YigI is an acyl-CoA thioesterase from Pseudomonadota, an enzyme that cleaves medium- and long-chain acyl-CoA. The site we are looking at is a stretch of β-strands and the loops beside them, and our binder is a nanobody of 126 residues.

The target sequence: MEQRNAADLLRPRHERFRETVRESFAAQGLMRTLGASLGLVEPGIVEIAYSADPAFCQQHGFMHAGLATAVLDTACGYAALTLAAAGDDVLTAEFKVNFLRPATQPQFLARGRVIRAGRLLSVVEGDVLGFGHAGGQQDGIIRMQATMALLSREQPGD

The starting nanobody: QVQLVESGGGLVQAGGSLRLSCAASGNRANFIAMGWYRQTPGSQRELVATIILGADLDAGNTNYVDSVKGRFTISGDNAKNTVYLQMSSLKPEDTAVYYCNLLSRPGFFGPLYDYWGQGTQVTVSS

All the structures here are models, and every verdict on binding comes from calculation, with no experiment behind it. Residues are numbered sequentially along each chain, without an antibody numbering scheme. Replacements are always in the nanobody, and the residues they touch belong to the target. Each trial is compared with the parent sequence, the best design up to that point.

## Trial 1: Positions 54 and 108

We begin with Gly54Phe in CDR2 and Phe108Pro in CDR3. The glycine only grazes the target's Gly39 and Leu40, while the phenylalanine rests on Arg111, Gly112 and Arg113.

The pair is predicted to stabilize the complex, and we carry it forward. The new Phe54 covers the target's Ser37, Leu38, Gly39 and Ala49, and Pro108 meets Leu40 and Ile45. Small target residues plausibly leave room for a flat ring, while proline may steady its loop, but we cannot divide the credit.

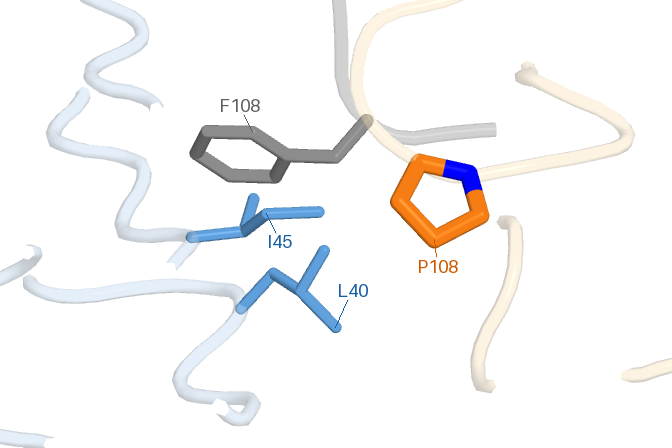
Phe108Pro beside target Leu40 and Ile45, with the old binder laid onto the new pose, the old side chain gray, the new one orange and target residues blue. Here and below, any dashes link polar atoms that lie close in one sampled model; some don't hold up in repeat predictions, and the text doesn't count them.

## Trial 2: Positions 29 and 107

Ala29Ser in CDR1 and Gly107Ser in CDR3 alter two residues with no lasting target contact.

Predicted affinity rises, so both join the parent sequence. Neither serine finds a steady partner, and the nanobody's Ile32 loses its packing against target Leu109. The contacts do not explain this gain.

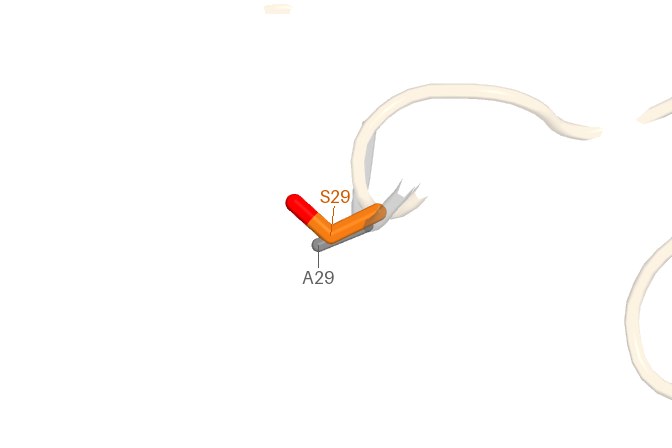
Ala29Ser, with no target residue close enough to draw.

## Trial 3: Positions 105 and 109

Next come Arg105Asn and Phe109Trp, both in CDR3. The arginine forms a salt bridge with target Glu47, and the phenylalanine lies against Arg111, Gly112, Arg113, Glu125 and Gly126.

This variant is a poorer predicted binder and is set aside. Trp109 touches the same residues as before, while Asn105 offers Glu47 a neutral hydrogen bond. Losing the charge pairing is a likely cost, though the larger ring may contribute.

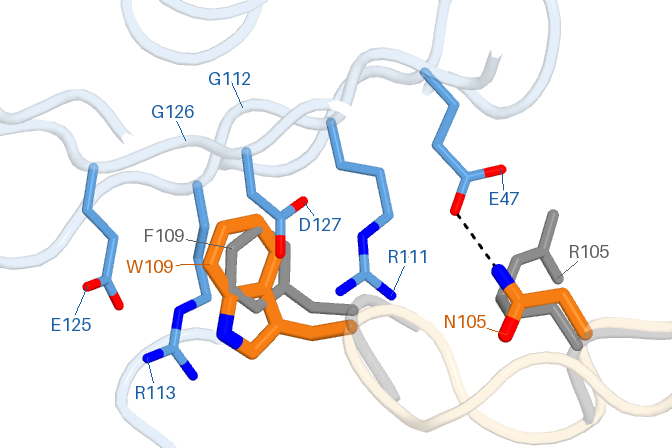
Phe109Trp and Arg105Asn, with target residues including Glu47, Arg111, Arg113 and Glu125.

## Trial 4: Positions 54 and 105

Now we combine Phe54Trp with Arg105Tyr. Phe54 currently covers the target's Ser37 to Gly39, Ala49 and Leu109, and Arg105 pairs with Glu47.

Predicted affinity falls sharply, and we keep the parent sequence. The model cannot place this variant reliably, so there are no new contacts to read. Tyrosine cannot form the salt bridge, and tryptophan may be too bulky.

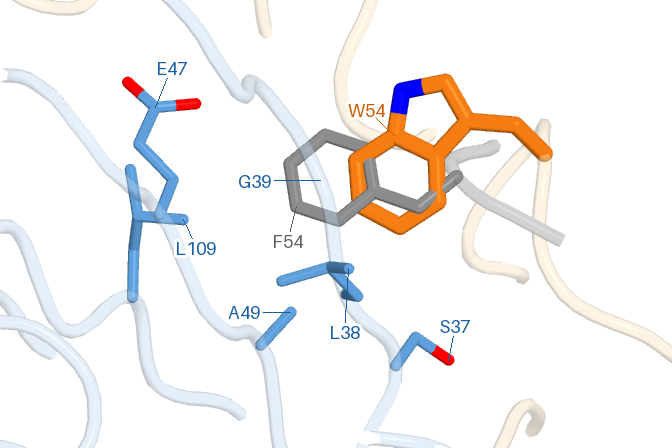
Phe54Trp laid onto the earlier design's pose, near target Ser37 to Gly39, Ala49 and Leu109.

## Trial 5: Positions 32 and 112

Ile32Leu changes a CDR1 residue that just brushes target Glu47, Leu109 and Phe131. Leu112Ser changes a CDR3 residue that nestles against Leu109, Leu129 and Gln138, with a backbone hydrogen bond to that glutamine.

Together they are predicted to destabilize the complex severely, and we drop them. Again no trustworthy pose emerges. A small, polar serine would probably leave the two target leucines poorly covered.

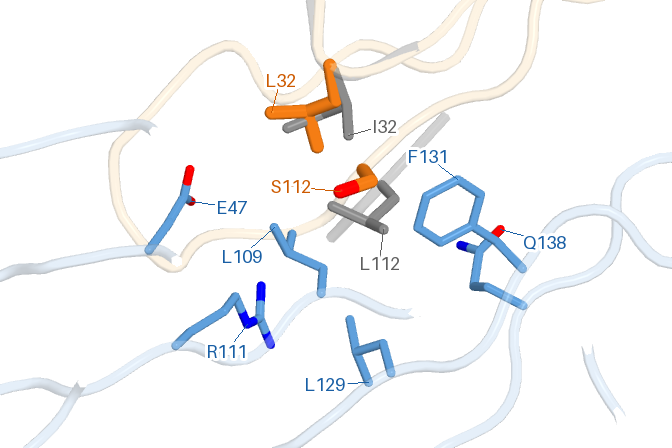
Leu112Ser and Ile32Leu laid onto the earlier design's pose, near target Leu109, Leu129, Phe131 and Gln138.

## Trial 6: Positions 54, 108 and 114

Phe54Gly and Pro108Phe restore the starting residues, and Asp114Asn accompanies them in CDR3. Phe54 sits on the patch around target Gly39, Pro108 on Leu40, and Asp114 on Gly136.

The result is a much poorer predicted binder, which we discard. Gly54 hardly reaches the target, Phe108 returns to Arg111 through Arg113, and Asn114 hydrogen-bonds to Gln138. The loss probably reflects undoing the first trial, and says little about the asparagine itself.

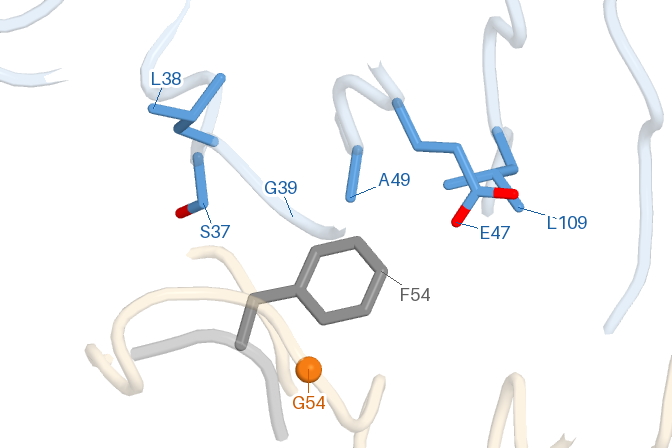
Phe54Gly, with target Ser37 to Gly39, Glu47, Ala49 and Leu109.

## Trial 7: Positions 110 and 112

Here we make Gly110Glu and Leu112His in CDR3. The glycine's backbone hydrogen-bonds to target Arg111, and the leucine contacts Leu109, Leu129 and Gln138.

Predicted affinity falls steeply, leaving the parent sequence in place. Both positions keep their backbone hydrogen bonds, but Glu110 gains no salt bridge. His112 still touches both target leucines, which may suit its polar ring poorly, and the loop may also need glycine's flexibility.

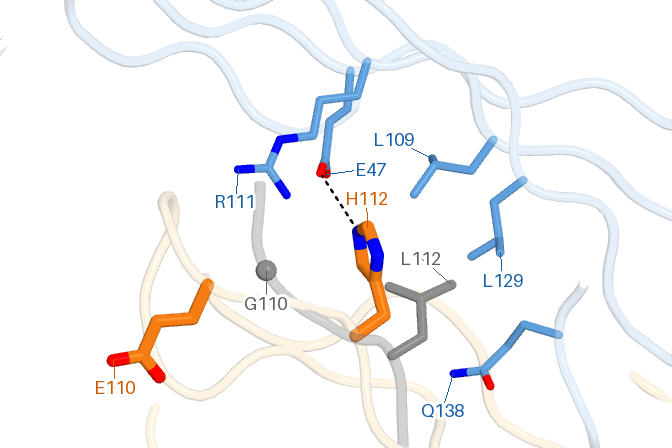
Leu112His and Gly110Glu, with target Leu109, Arg111, Leu129 and Gln138.

## Trial 8: Positions 32 and 103

Ile32Asn replaces the lightly engaged isoleucine, and Leu103Trp replaces a CDR3 leucine resting on target Phe131.

These replacements are predicted to destabilize the complex and are not kept. Both new residues touch Phe131, and the tryptophan extends to Gly136, Gln137 and Gln138. Meanwhile, the nanobody's Phe54 loses target Ser37 and its Pro108 loses Leu40, so the extra bulk may shift the binder away from existing contacts.

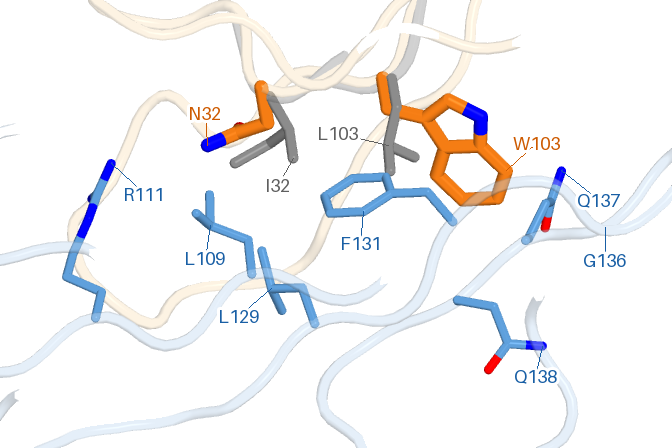
Leu103Trp and Ile32Asn, with the old binder laid onto the new pose, near target Phe131 and Gly136 to Gln138.

## Trial 9: Positions 32 and 112

Ile32Phe and Leu112Tyr introduce two aromatic rings. The isoleucine skims the target, while the leucine sits on its Leu109, Leu129 and Gln138.

We get a poorer predicted binder and move on without it. Phe32 reaches target Ala49, Leu109 and Phe131. Tyr112 keeps both leucines and hydrogen-bonds to Glu47, but the backbone bond to Gln138 disappears. The nanobody's Phe54 also loses target Leu109, suggesting that the new rings crowd it out.

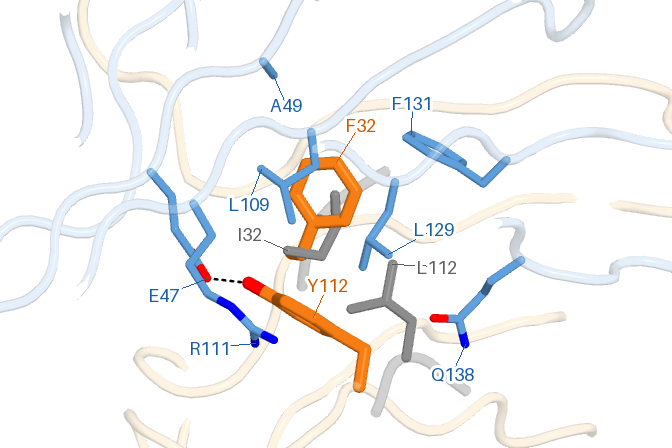
Leu112Tyr and Ile32Phe, with target Glu47, Ala49, Leu109, Leu129 and Phe131.

## Trial 10: Positions 55, 109 and 114

We now make Ala55Gly, Phe109Tyr and Asp114Asn. Ala55, in CDR2, has no steady partner. Phe109 lies on the target's Arg111 to Arg113, Glu125 and Gly126, and Asp114 touches Gly136.

Predicted affinity rises, and this becomes the parent sequence. Tyr109 occupies a different spot, against target Ala7 and Ile45, with a hydrogen bond to the backbone of Pro43. Asn114 hydrogen-bonds to Gln138 and the Gly136 backbone, while Gly55 only grazes Leu38. The tyrosine hydroxyl and asparagine amide plausibly anchor CDR3 at two points, though no replacement is tested alone.

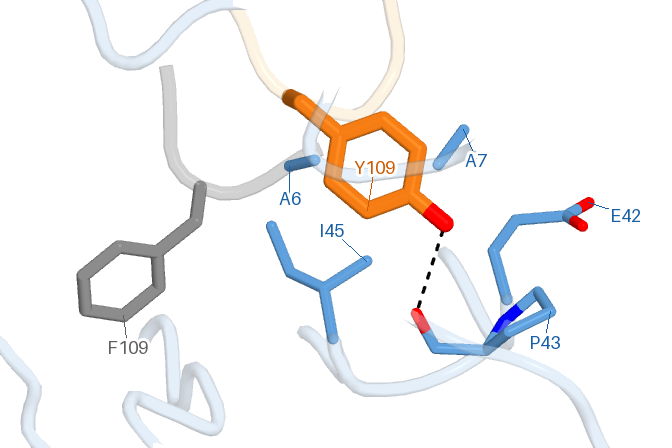
Phe109Tyr, with the old binder laid onto the new pose, near target Ala7, Pro43 and Ile45.

## Trial 11: Positions 54 and 103

Phe54Thr and Leu103Asn exchange hydrophobic side chains for polar ones. Phe54 now spans the target's Ser37 to Gly39, Glu47, Ala49 and Leu109, and Leu103 touches Phe131 and Gln138.

The variant is predicted to destabilize the complex, so the parent sequence stands. Thr54 hydrogen-bonds to the target backbone at Leu40, and Asn103 at Gly136. However, threonine packs only against Glu47 and Leu109, and the new bonds apparently fail to repay the lost hydrophobic cover.

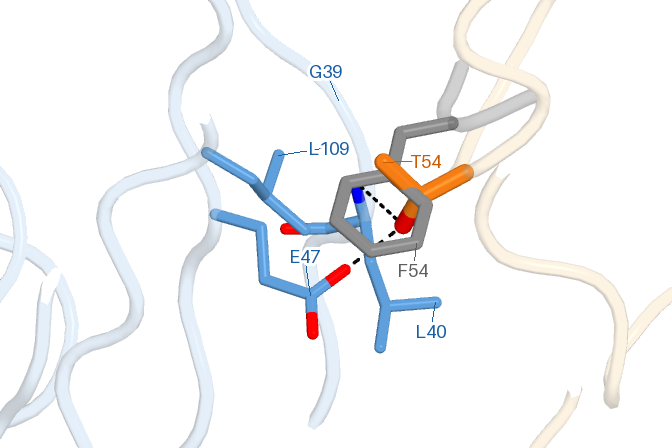
Phe54Thr, with the old binder laid onto the new pose, near target Gly39, Leu40, Glu47 and Leu109.

## Trial 12: Positions 54 and 108

With Phe54Leu and Pro108Trp, we revisit that same broad patch and a proline that touches target Leu40 and Glu42 while its backbone hydrogen-bonds to Arg111.

This is a far poorer predicted binder, and we leave it behind. Leu54 reaches only Ser37, Gly39 and Ala49. Trp108 meets Glu42 and Ile45 but lacks the backbone bond, and the nanobody's Tyr109 loses target Ala7 and Pro43. Reduced coverage and a rearranged CDR3 may both contribute.

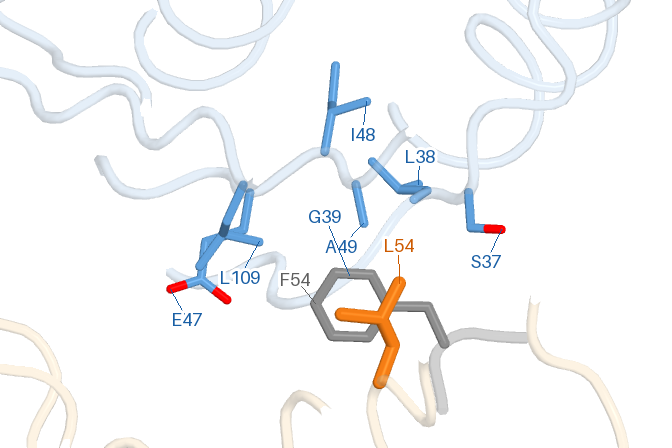
Phe54Leu, with target Ser37 to Gly39, Glu47, Ala49 and Leu109.

## Trial 13: Positions 32 and 103

Consider Ile32Phe together with Leu103Ile. Ile32 now rests on target Leu109, and Leu103 on Phe131 and Gln138.

Predicted affinity falls a long way, and neither replacement is kept. Phe32 adds contact with Phe131, while Ile103 holds Phe131 but loses Gln138. The nanobody's framework residues Tyr37 and Arg45 also let go of target Gly136 and Gly135, respectively. Altered shapes around Phe131 may disturb the seating of the neighboring target loop.

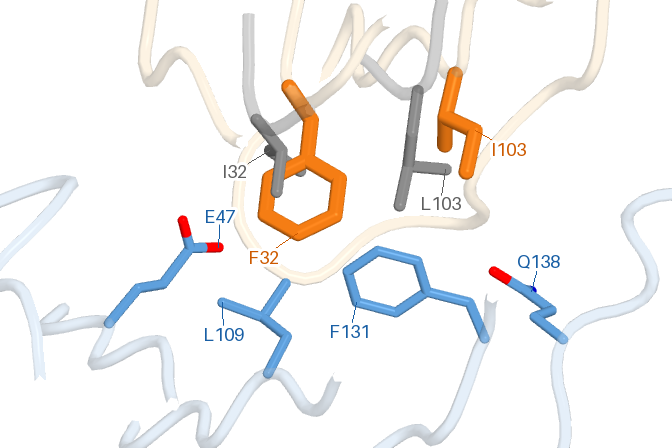
Ile32Phe and Leu103Ile, with target Glu47, Leu109, Phe131 and Gln138.

## Trial 14: Positions 111 and 114

Pro111His changes a CDR3 residue with no lasting partner. Asn114His changes the one that hydrogen-bonds to target Gly136 and Gln138.

The two histidines are predicted to destabilize the complex, and we retain the parent sequence. His114 preserves both bonds and adds packing against Gly136 and Gln137, while His111 finds no steady contact. The contacts offer little explanation, though proline may have helped shape the loop.

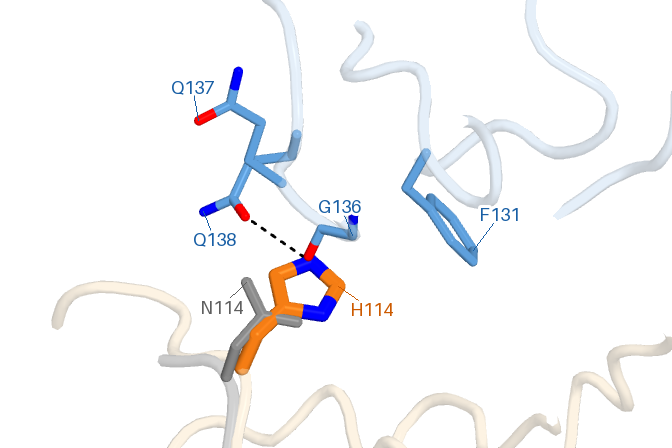
Asn114His, with target Phe131 and Gly136 to Gln138.

## Trial 15: Positions 109 and 111

Tyr109Val is paired with Pro111His. The tyrosine engages target Ala7, Ile45 and the Pro43 backbone, while the proline has no steady partner.

The outcome is a much poorer predicted binder, which is not carried forward. Val109 scarcely touches target Arg111 and Arg113, and His111 only brushes Gln138. Valine lacks tyrosine's reach and hydroxyl, which probably adds to any cost of removing the proline.

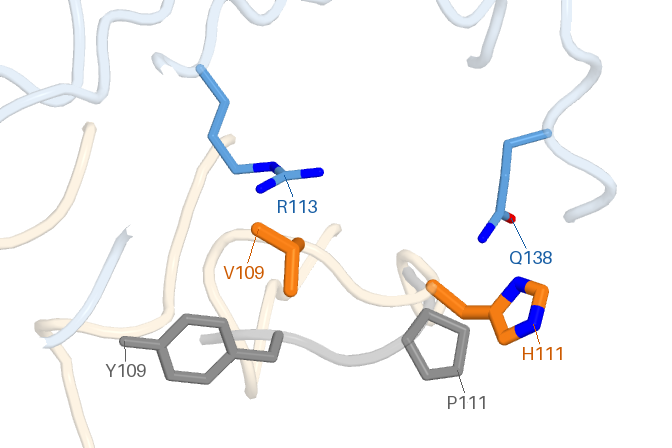
Tyr109Val and Pro111His, with target Arg113 and Gln138.

## What the target wants

The best design comes from trial 10 and carries Ala29Ser, Gly54Phe, Ala55Gly, Gly107Ser, Phe108Pro, Phe109Tyr and Asp114Asn. It is a far better predicted binder than the start, with a confidently modelled interface.

Its sequence: QVQLVESGGGLVQAGGSLRLSCAASGNRSNFIAMGWYRQTPGSQRELVATIILFGDLDAGNTNYVDSVKGRFTISGDNAKNTVYLQMSSLKPEDTAVYYCNLLSRPSPYGPLYNYWGQGTQVTVSS

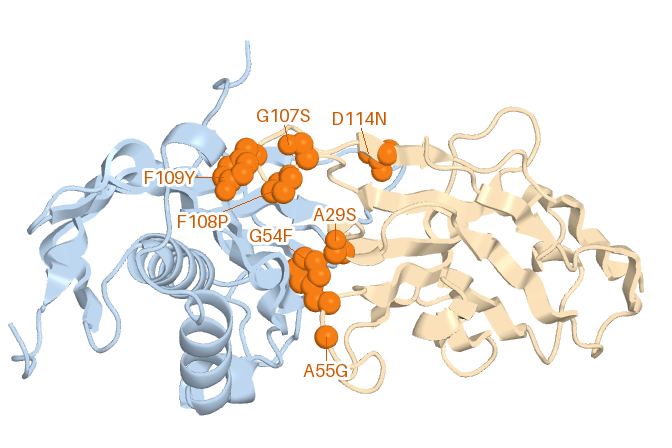
The whole final complex, with the target pale blue, the binder pale orange and side chains that differ from the start as orange spheres.

Because replacements always came in groups, each preference is an inference. The predictions favor phenylalanine at nanobody position 54, lying across the target's small Gly39 and Ala49, and medium-sized aliphatic residues on its hydrophobic surface: Ile32 on Leu109, Leu103 on Phe131, and Leu112 on Leu109 and Leu129.

Around that core, they favor a positive Arg105 opposite target Glu47, Tyr109 reaching the Pro43 backbone, and Asn114 bonding to Gly136 and Gln138. Within CDR3, they favor keeping Pro108, Gly110 and Pro111, the first two making backbone hydrogen bonds to target Arg111.

They argue against shrinking or enlarging the ring at 54, removing the charge at 105, and placing polar or bulky side chains at 32, 103 and 112. Extra contacts alone are a poor guide, since several variants gain them while predicted affinity falls.